# A nanobody interface with a bacterial putative restriction endonuclease domain

## The starting design

The starting design was a 114-residue nanobody (VHH) set against strands and loops of its target, a bacterial putative restriction endonuclease domain-containing protein. All structures and binding effects described here were predicted by computation, not measured.

Target sequence: MGERAIVSAQDPIRLGPHSEPQPDVALLRPRPDFYASAHPGPEDVLLIVEVAETSADYDRTVKIPLYARHGIPEAWLVDLAEERVEIYRQPGPEGYREIHIARRGDMVSPALVPGLAVAIEEILG

Starting nanobody sequence: QVQLQESGGGLVQAGGSLRLSCAASGSISSTDSMGWYRQAPGKQREFVAISAGRFNMYAGSVKGRFTISRDNAKNTVYLQMNSLEPEDTAVYYCNVFKGWREYWGQGTQVTVSA

Predicted structure:
Amino acid sequence: MGERAIVSAQDPIRLGPHSEPQPDVALLRPRPDFYASAHPGPEDVLLIVEVAETSADYDRTVKIPLYARHGIPEAWLVDLAEERVEIYRQPGPEGYREIHIARRGDMVSPALVPGLAVAIEEILG
Amino acid sequence: QVQLQESGGGLVQAGGSLRLSCAASGSISSTDSMGWYRQAPGKQREFVAISAGRFNMYAGSVKGRFTISRDNAKNTVYLQMNSLEPEDTAVYYCNVFKGWREYWGQGTQVTVSA
């Protein structure tokens, strides 16, 4: 696992021929071409973050399972209305097998980028 | 094409503070990534802090001591460095990721004396 990740915001991730979501934030593996020849695929993604003000139910029932089915190793759902971050890990065809809740006061690191610390209160605003 | 100009480095005693600035040429969206890396002599360049949209992310080694902020109207990112330690001595590089391209500044030296 590299010590460095590229932070991408609202850029497409190619999950399949007809699925290119634009997550609010993605942490990507570095590549020499910086994705100039093709958008990142699931194998390039270390973390996806979705921020939901009023769309948390849609994100939880549609986007999170989509990411799990495509093997995205970790996804965070930032639920602004409930003031929490849902951290999803261990993807599989039935969804993520590991779910944790983080709240203000917590510092969380993505599993694949342990040297990076995110203050949950700064995400929630 | 983005050009980056760092400033604010210098020599400071342990326990002191410095504020780094990095101004970007051209249009930078509030969601584009702007941040800081550092490289000490004989070591690899390491992540320090990055700001993208509402997300401010920090290396664990600087958490609680360093604060990243942005002035989007000026296309400028700042790094407020408090409680500096000799281990923070390094060249600090500004970094921008925009349009599937990565841009780097020339670096600014920070030296923290015991």
């Amino acid at each position: 696992m590299g010590e460095r990740a590229i932070v991408s915001a609202q850029d497409p991730i190619r999950l399949g021929p007809h699925s290119e979501p634009q997550p609010d934030v993605a942490l990507l593996r570095p590549r020499p071409d910086f994705y100039a020849s093709a958008h990142p695929g699931p194998e390039d993604v270390l973390l996806i973050v979705e921020v939901a003000e009023t769309s948390a139910d849609y994100d939880r029932t549609v986007k999170i399972p989509l990411y799990a089915r495509h093997g995205i190793p970790e996804a965070w759902l930032v639920d602004l209305a409930e003031e929490r971050v849902e951290i999803y890990r261990q993807p599989g065809p039935e969804g993520y097998r590991e779910i944790h809740i983080a709240r203000r006061g917590d510092m969380v690191s993505p599993a694949l980028v342990p040297g990076l610390a995110v203050a949950i209160e700064e995400i929630l605003g | 094409q983005v050009q980056l100009q760092e400033s604010g480095g210098g020599l400071v005693q342990a326990g002191g503070s410095l504020r780094l600035s990095c101004a970007a040429s051209g249009s930078i969206s509030s969601t584009d990534s702007m941040g800081w890396y550092r490289q000490a002599p004989g070591k690899q360049r390491e992540f320090v802090a990055i700001s993208a949209g509402r997300f401010n992310m920090y290396a664990g080694s600087v958490k609680g001591r360093f604060t990243i902020s942005r002035d989007n109207a000026k296309n400028t990112v700042y790094l407020q460095m408090n409680s500096l330690e000799p281990e923070d001595t390094a060249v600090y590089y500004c970094n921008v990721f925009k349009g599937w391209r990565e841009y780097w500044g020339q670096g600014t030296q920070v030296t923290v004396s015991a």

Residues were numbered sequentially along each chain, without an antibody scheme. In the binder's CDR2, F55 lay among target V25, V49, V51 and I123, and M57 rested on target L116 and V118. Binder Y58 and G60 formed backbone hydrogen bonds with target A117 and G115. In CDR3, F97 covered target I6 and S8, W100 met target D11, Y35, H39 and P40, and E102 paired with target R4.

Each variant was made from, and compared with, the best design up to that point, called the reference.

## CDR2 and CDR3 against the target's strands and loops

A59R with E102D was predicted to diminish affinity greatly. Binder E102 had formed a salt bridge with target R4 and leaned on target F34, while A59 in CDR2 had only grazed target G115. Aspartate keeps the charge with less reach, and arginine adds bulk and positive charge. The variant could not be placed reliably, leaving the cause unresolved.

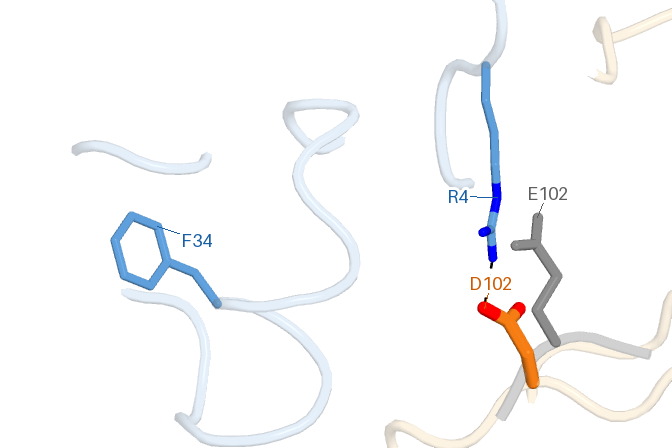
E102D beside target R4 and F34, with the old side chain in gray, the new one in orange and target residues in blue. Throughout, dashed lines are the polar contacts of just the one model drawn; the text goes by what most predictions agree on, which may be fewer bonds.

With A52V and F55T in place, the modelled binder appeared to underperform the reference by a wide margin. In CDR2, A52 had brushed target V7, and F55 had occupied a patch of aliphatic target side chains. No dependable pose emerged, but a small, polar threonine would plausibly cover that patch poorly.

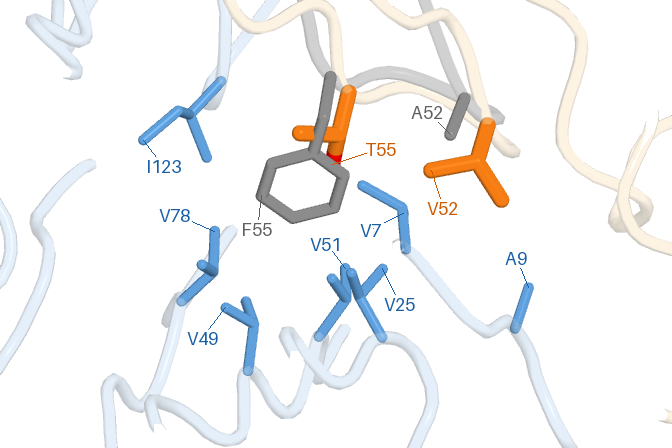
F55T and A52V near target V7, V25, V49, V51 and I123.

N95F and E102Y, when placed in the reference, shifted predicted binding very unfavorably. Binder N95, at the base of CDR3, had made no consistent target contact, and tyrosine removed the charge that had paired with target R4. Two added rings may have crowded this region, although the pose was too uncertain to tell.

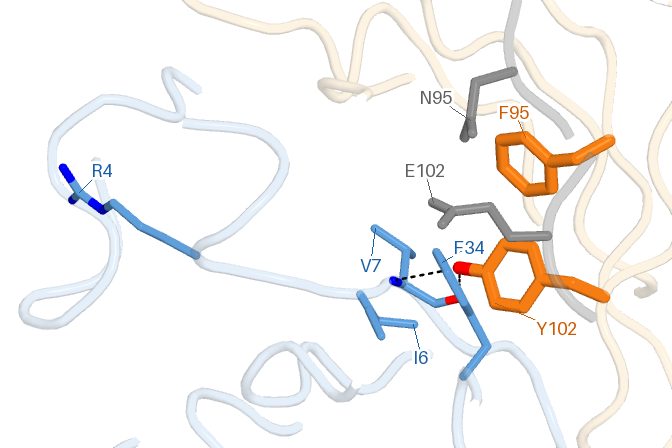
E102Y and N95F near target R4, I6, V7 and F34.

The binder carrying N56V and F97Q far outperformed the reference in predicted binding. Where F97 had lain on target I6 and S8, Q97 hydrogen-bonded to the backbone of target A5 and V7 and touched target F34. In CDR2, V56 packed against target E122, which N56 had scarcely reached. Binder F55 also traded target V51 and I123 for V7. Satisfying exposed backbone groups may have helped, though neither change was tested alone. This variant became the reference.

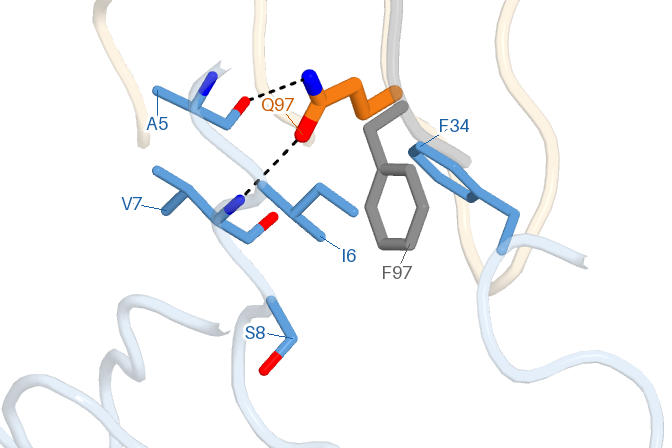
F97Q beside target A5, I6, V7, S8 and F34.

Introducing S33T and W100Y sharply lowered the computed affinity. In CDR1, T33 packed more closely on target V7 than serine had. Binder Y100 retained most of tryptophan's partners and hydrogen-bonded to the backbone of target P12, but lost target L28. Framework Y37 and F47 also lost contact with target A5. The broader indole ring may have suited this surface better, but a cost from T33 could not be excluded.

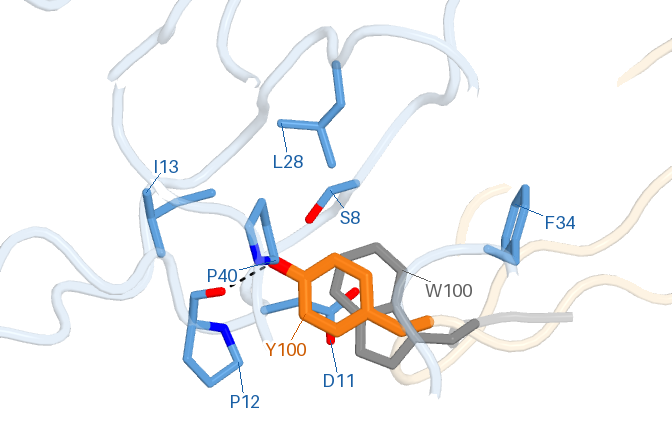
W100Y among target S8, D11, P12, L28 and P40.

## CDR2, its flanks and the neighboring loops

The binder with I50V and A59L was expected to bind more avidly than the reference. Both positions lay in CDR2. V50 rested on target V7 as isoleucine had, and L59, like alanine, only skimmed target G115 and L116. The contacts did not explain the gain. Both changes were carried forward.

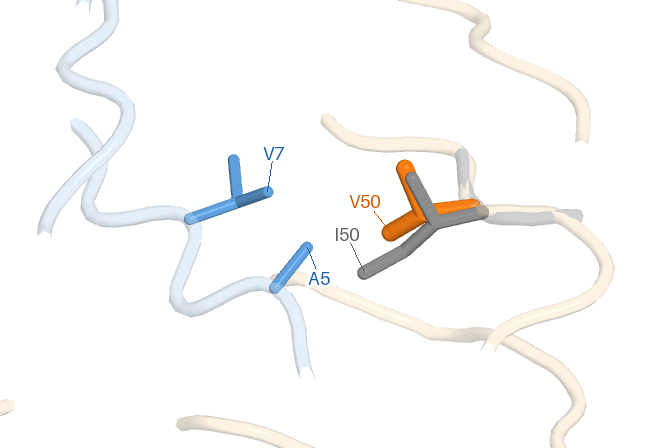
I50V beside target A5 and V7.

Y58F with L59F seemed to diminish predicted affinity severely. Binder F58 kept the backbone hydrogen bond with target A117 but lost the hydrogen bond and packing that tyrosine had made with target E122, consistent with removal of the hydroxyl. Binder F59 remained marginal to target G115 and L116, and framework contacts with target A5 disappeared. Either change could have been responsible.

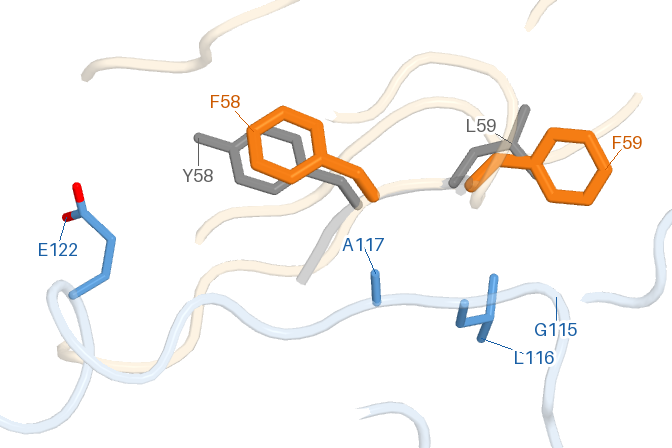
Y58F and L59F near target G115, L116, A117 and E122.

With L59F and E102Q in place, the binder was predicted to fall far short of the reference. Glutamine resembles glutamate in shape but could not preserve the salt bridge with target R4. No reliable pose was obtained. L59F had now appeared in two poor variants, suggesting that a ring was unwelcome beside target G115 and L116.

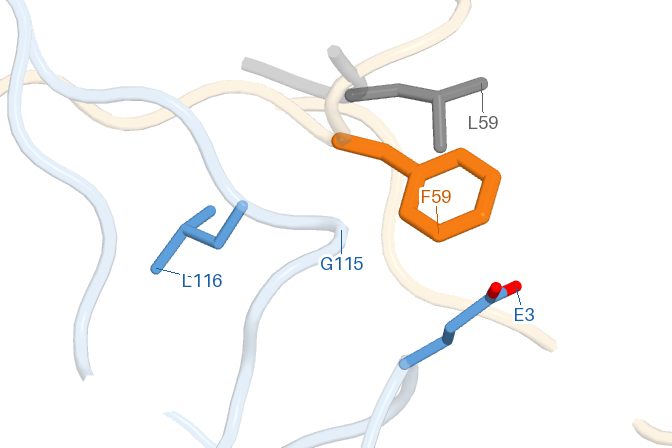
L59F near target E3, G115 and L116.

R54K and R101L, placed in the reference, caused a large unfavorable shift in computed binding. In CDR2, R54 had packed against target L80 and I123 and hydrogen-bonded to the backbone of I123 and L124, whereas K54 only grazed that area. In CDR3, L101 lost arginine's faint contact with target F34. Arginine's branched guanidinium group probably bridged the carbonyls at the end of the target helix better than lysine's single amine.

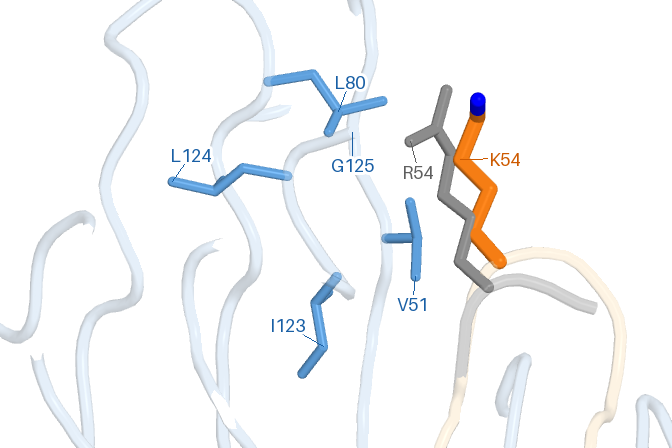
R54K near target V51, L80, I123, L124 and G125.

The binder carrying F55W and L59Q greatly underperformed the reference in modelled binding. Binder F55 had sat among target V7, V25, V49 and V118, and L59 at the edge of the interface. Tryptophan may have been too large for the hydrophobic site, but without a trustworthy pose its effect could not be distinguished from that of the polar glutamine.

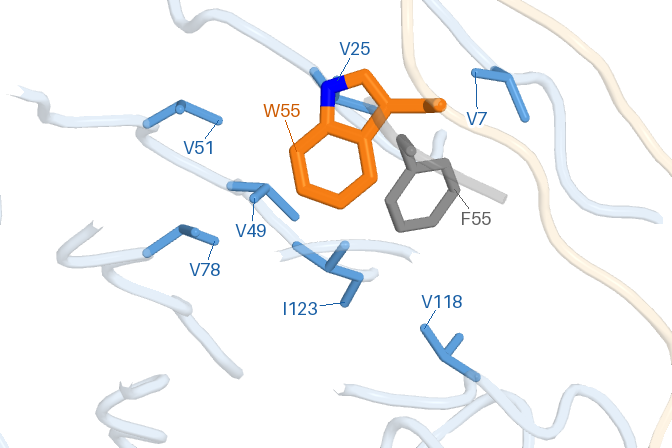
F55W among target V7, V25, V49, V118 and I123.

## CDR1 and the target's valine cluster

Introducing T31I and F55V lowered predicted affinity steeply. In CDR1, T31 had made only glancing contact with target A9. Valine kept binder position 55 hydrophobic, but probably could not span the target's valines as the phenyl ring had. The variant had no well-defined pose.

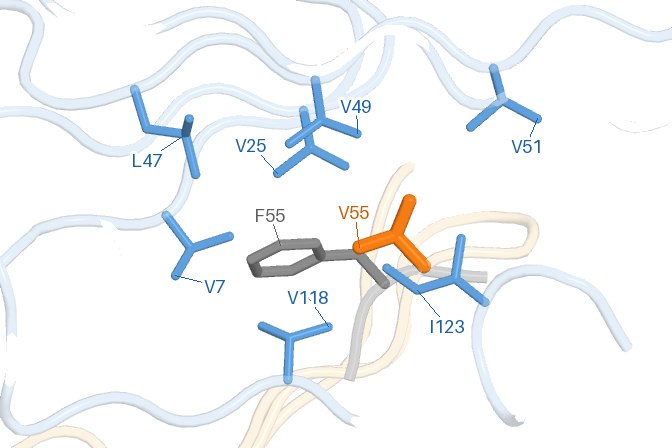
F55V among target V7, V25, V49, V118 and I123.

The binder with T31V and F55S was expected to bind far less avidly than the reference. T31V preserved side-chain size near target A9, whereas F55S replaced a ring facing hydrophobic target residues with a small polar group. The latter seemed the likelier cause, though the binder's placement was again uncertain.

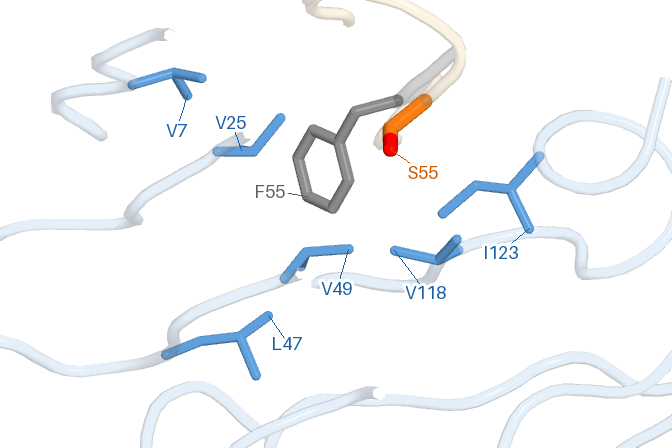
F55S, laid onto the reference pose, near target V7, V25, V49 and V118.

F55A with V56N appeared to diminish computed affinity drastically. Alanine removed the ring from the target's valine cluster, and V56N restored the starting residue, which had hardly engaged target E122. No secure pose resulted. Lost packing at these adjacent CDR2 positions was a plausible explanation.

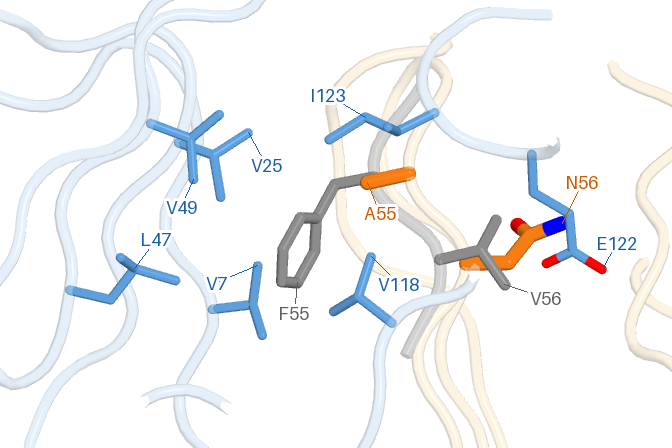
F55A and V56N, laid onto the reference pose, near target V25, V49, V118 and E122.

With T31L and L59P in place, the binder was predicted to trail the reference by a wide margin. Both original residues had been peripheral, T31 near target A9 and L59 near target G115 and L116. Proline may have distorted the binder backbone between Y58 and G60, but no convincing pose was available to check this.

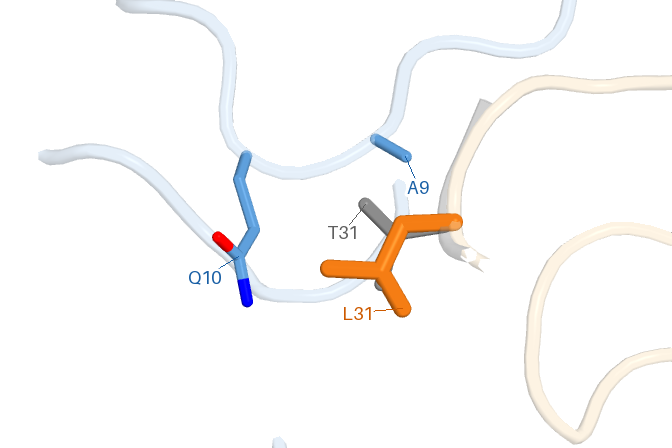
T31L beside target A9 and Q10.

## CDR3 and the target's N-terminal segment

Q97Y and E102V, when placed in the reference, shifted predicted binding favorably. Binder Y97 exchanged glutamine's hydrogen bond to the backbone of target V7 for one to the backbone of target F34, and packed across target I6, V7, S8 and F34. Binder V102 gave up the salt bridge with target R4 but still touched F34.

The framework lost its contacts with target A5, while binder R45 gained a salt bridge with target E3, and binder F47 and S33 gained hydrogen bonds to the backbone of target G2 and V7, respectively. Together the new contacts may have outweighed the lost ones. This variant became the reference.

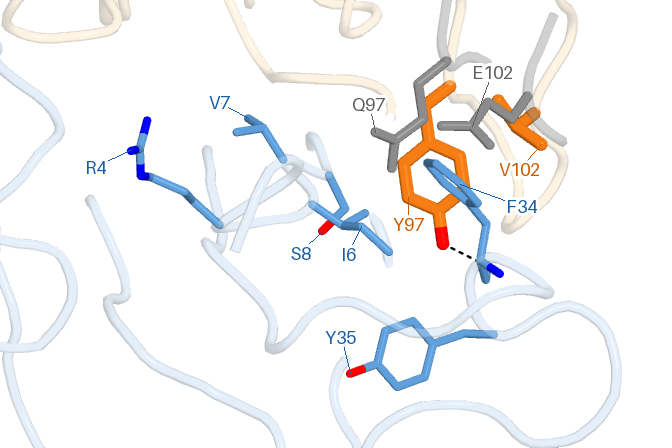
Q97Y and E102V near target R4, I6, V7, S8 and F34.

The binder carrying T31Q and Y97W underperformed the reference in predicted binding. Binder Q31 packed against target Q10, which threonine had only brushed. Binder W97 reached target L28 and Y35 and hydrogen-bonded to target D11, but lost the packing on V7 and the bond to the F34 backbone. The framework bonds to target G2 and E3 vanished, and binder E46 approached the like-charged E3. The larger ring may have unsettled this arrangement, though its effect was not isolated.

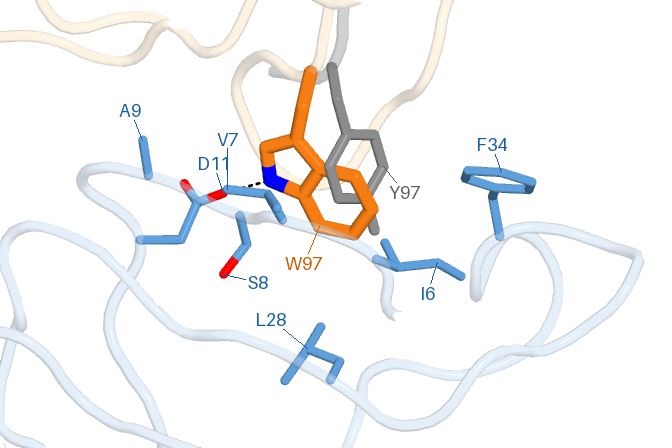
Y97W among target I6, V7, S8, D11, L28 and F34.

## The interface as a whole

The best design carried I50V, N56V, A59L, F97Y and E102V relative to the start. It was predicted to bind far better than the starting design, with a confidently modelled interface.

Final nanobody sequence: QVQLQESGGGLVQAGGSLRLSCAASGSISSTDSMGWYRQAPGKQREFVAVSAGRFVMYLGSVKGRFTISRDNAKNTVYLQMNSLEPEDTAVYYCNVYKGWRVYWGQGTQVTVSA

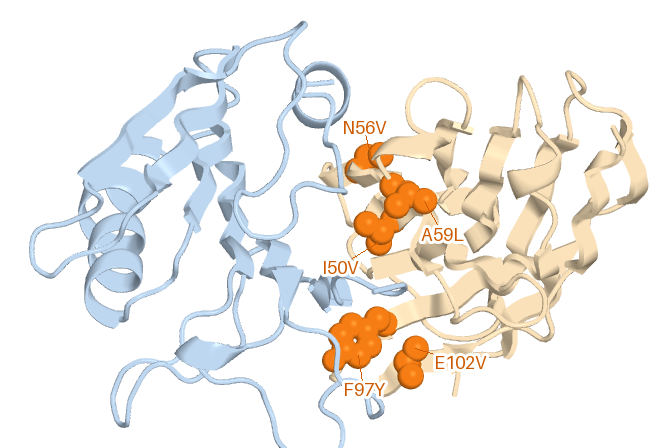
The whole final complex, with the target in pale blue, the binder in pale orange and side chains differing from the start as orange spheres.

Because changes came in pairs, preferences at single positions remained inferences. In CDR2, the predictions favored phenylalanine at 55 against target V25, V49 and V118, arginine at 54 for the backbone of target I123 and L124, and aliphatic residues at 50, 56 and 59. Binder M57 added hydrophobic packing, while Y58 and G60 paired with the target backbone. In CDR3, they favored tryptophan at 100 and a side chain at 97 that could both pack and hydrogen-bond to the target backbone, best of all tyrosine accompanied by valine at 102. In that combination, the salt bridge with target R4 was dispensable.

The predictions disfavored variants that shrank or enlarged binder F55, put lysine at 54, removed the hydroxyl of Y58, placed arginine, glutamine, phenylalanine or proline at 59, or carried tryptophan at 97 or tyrosine at 100.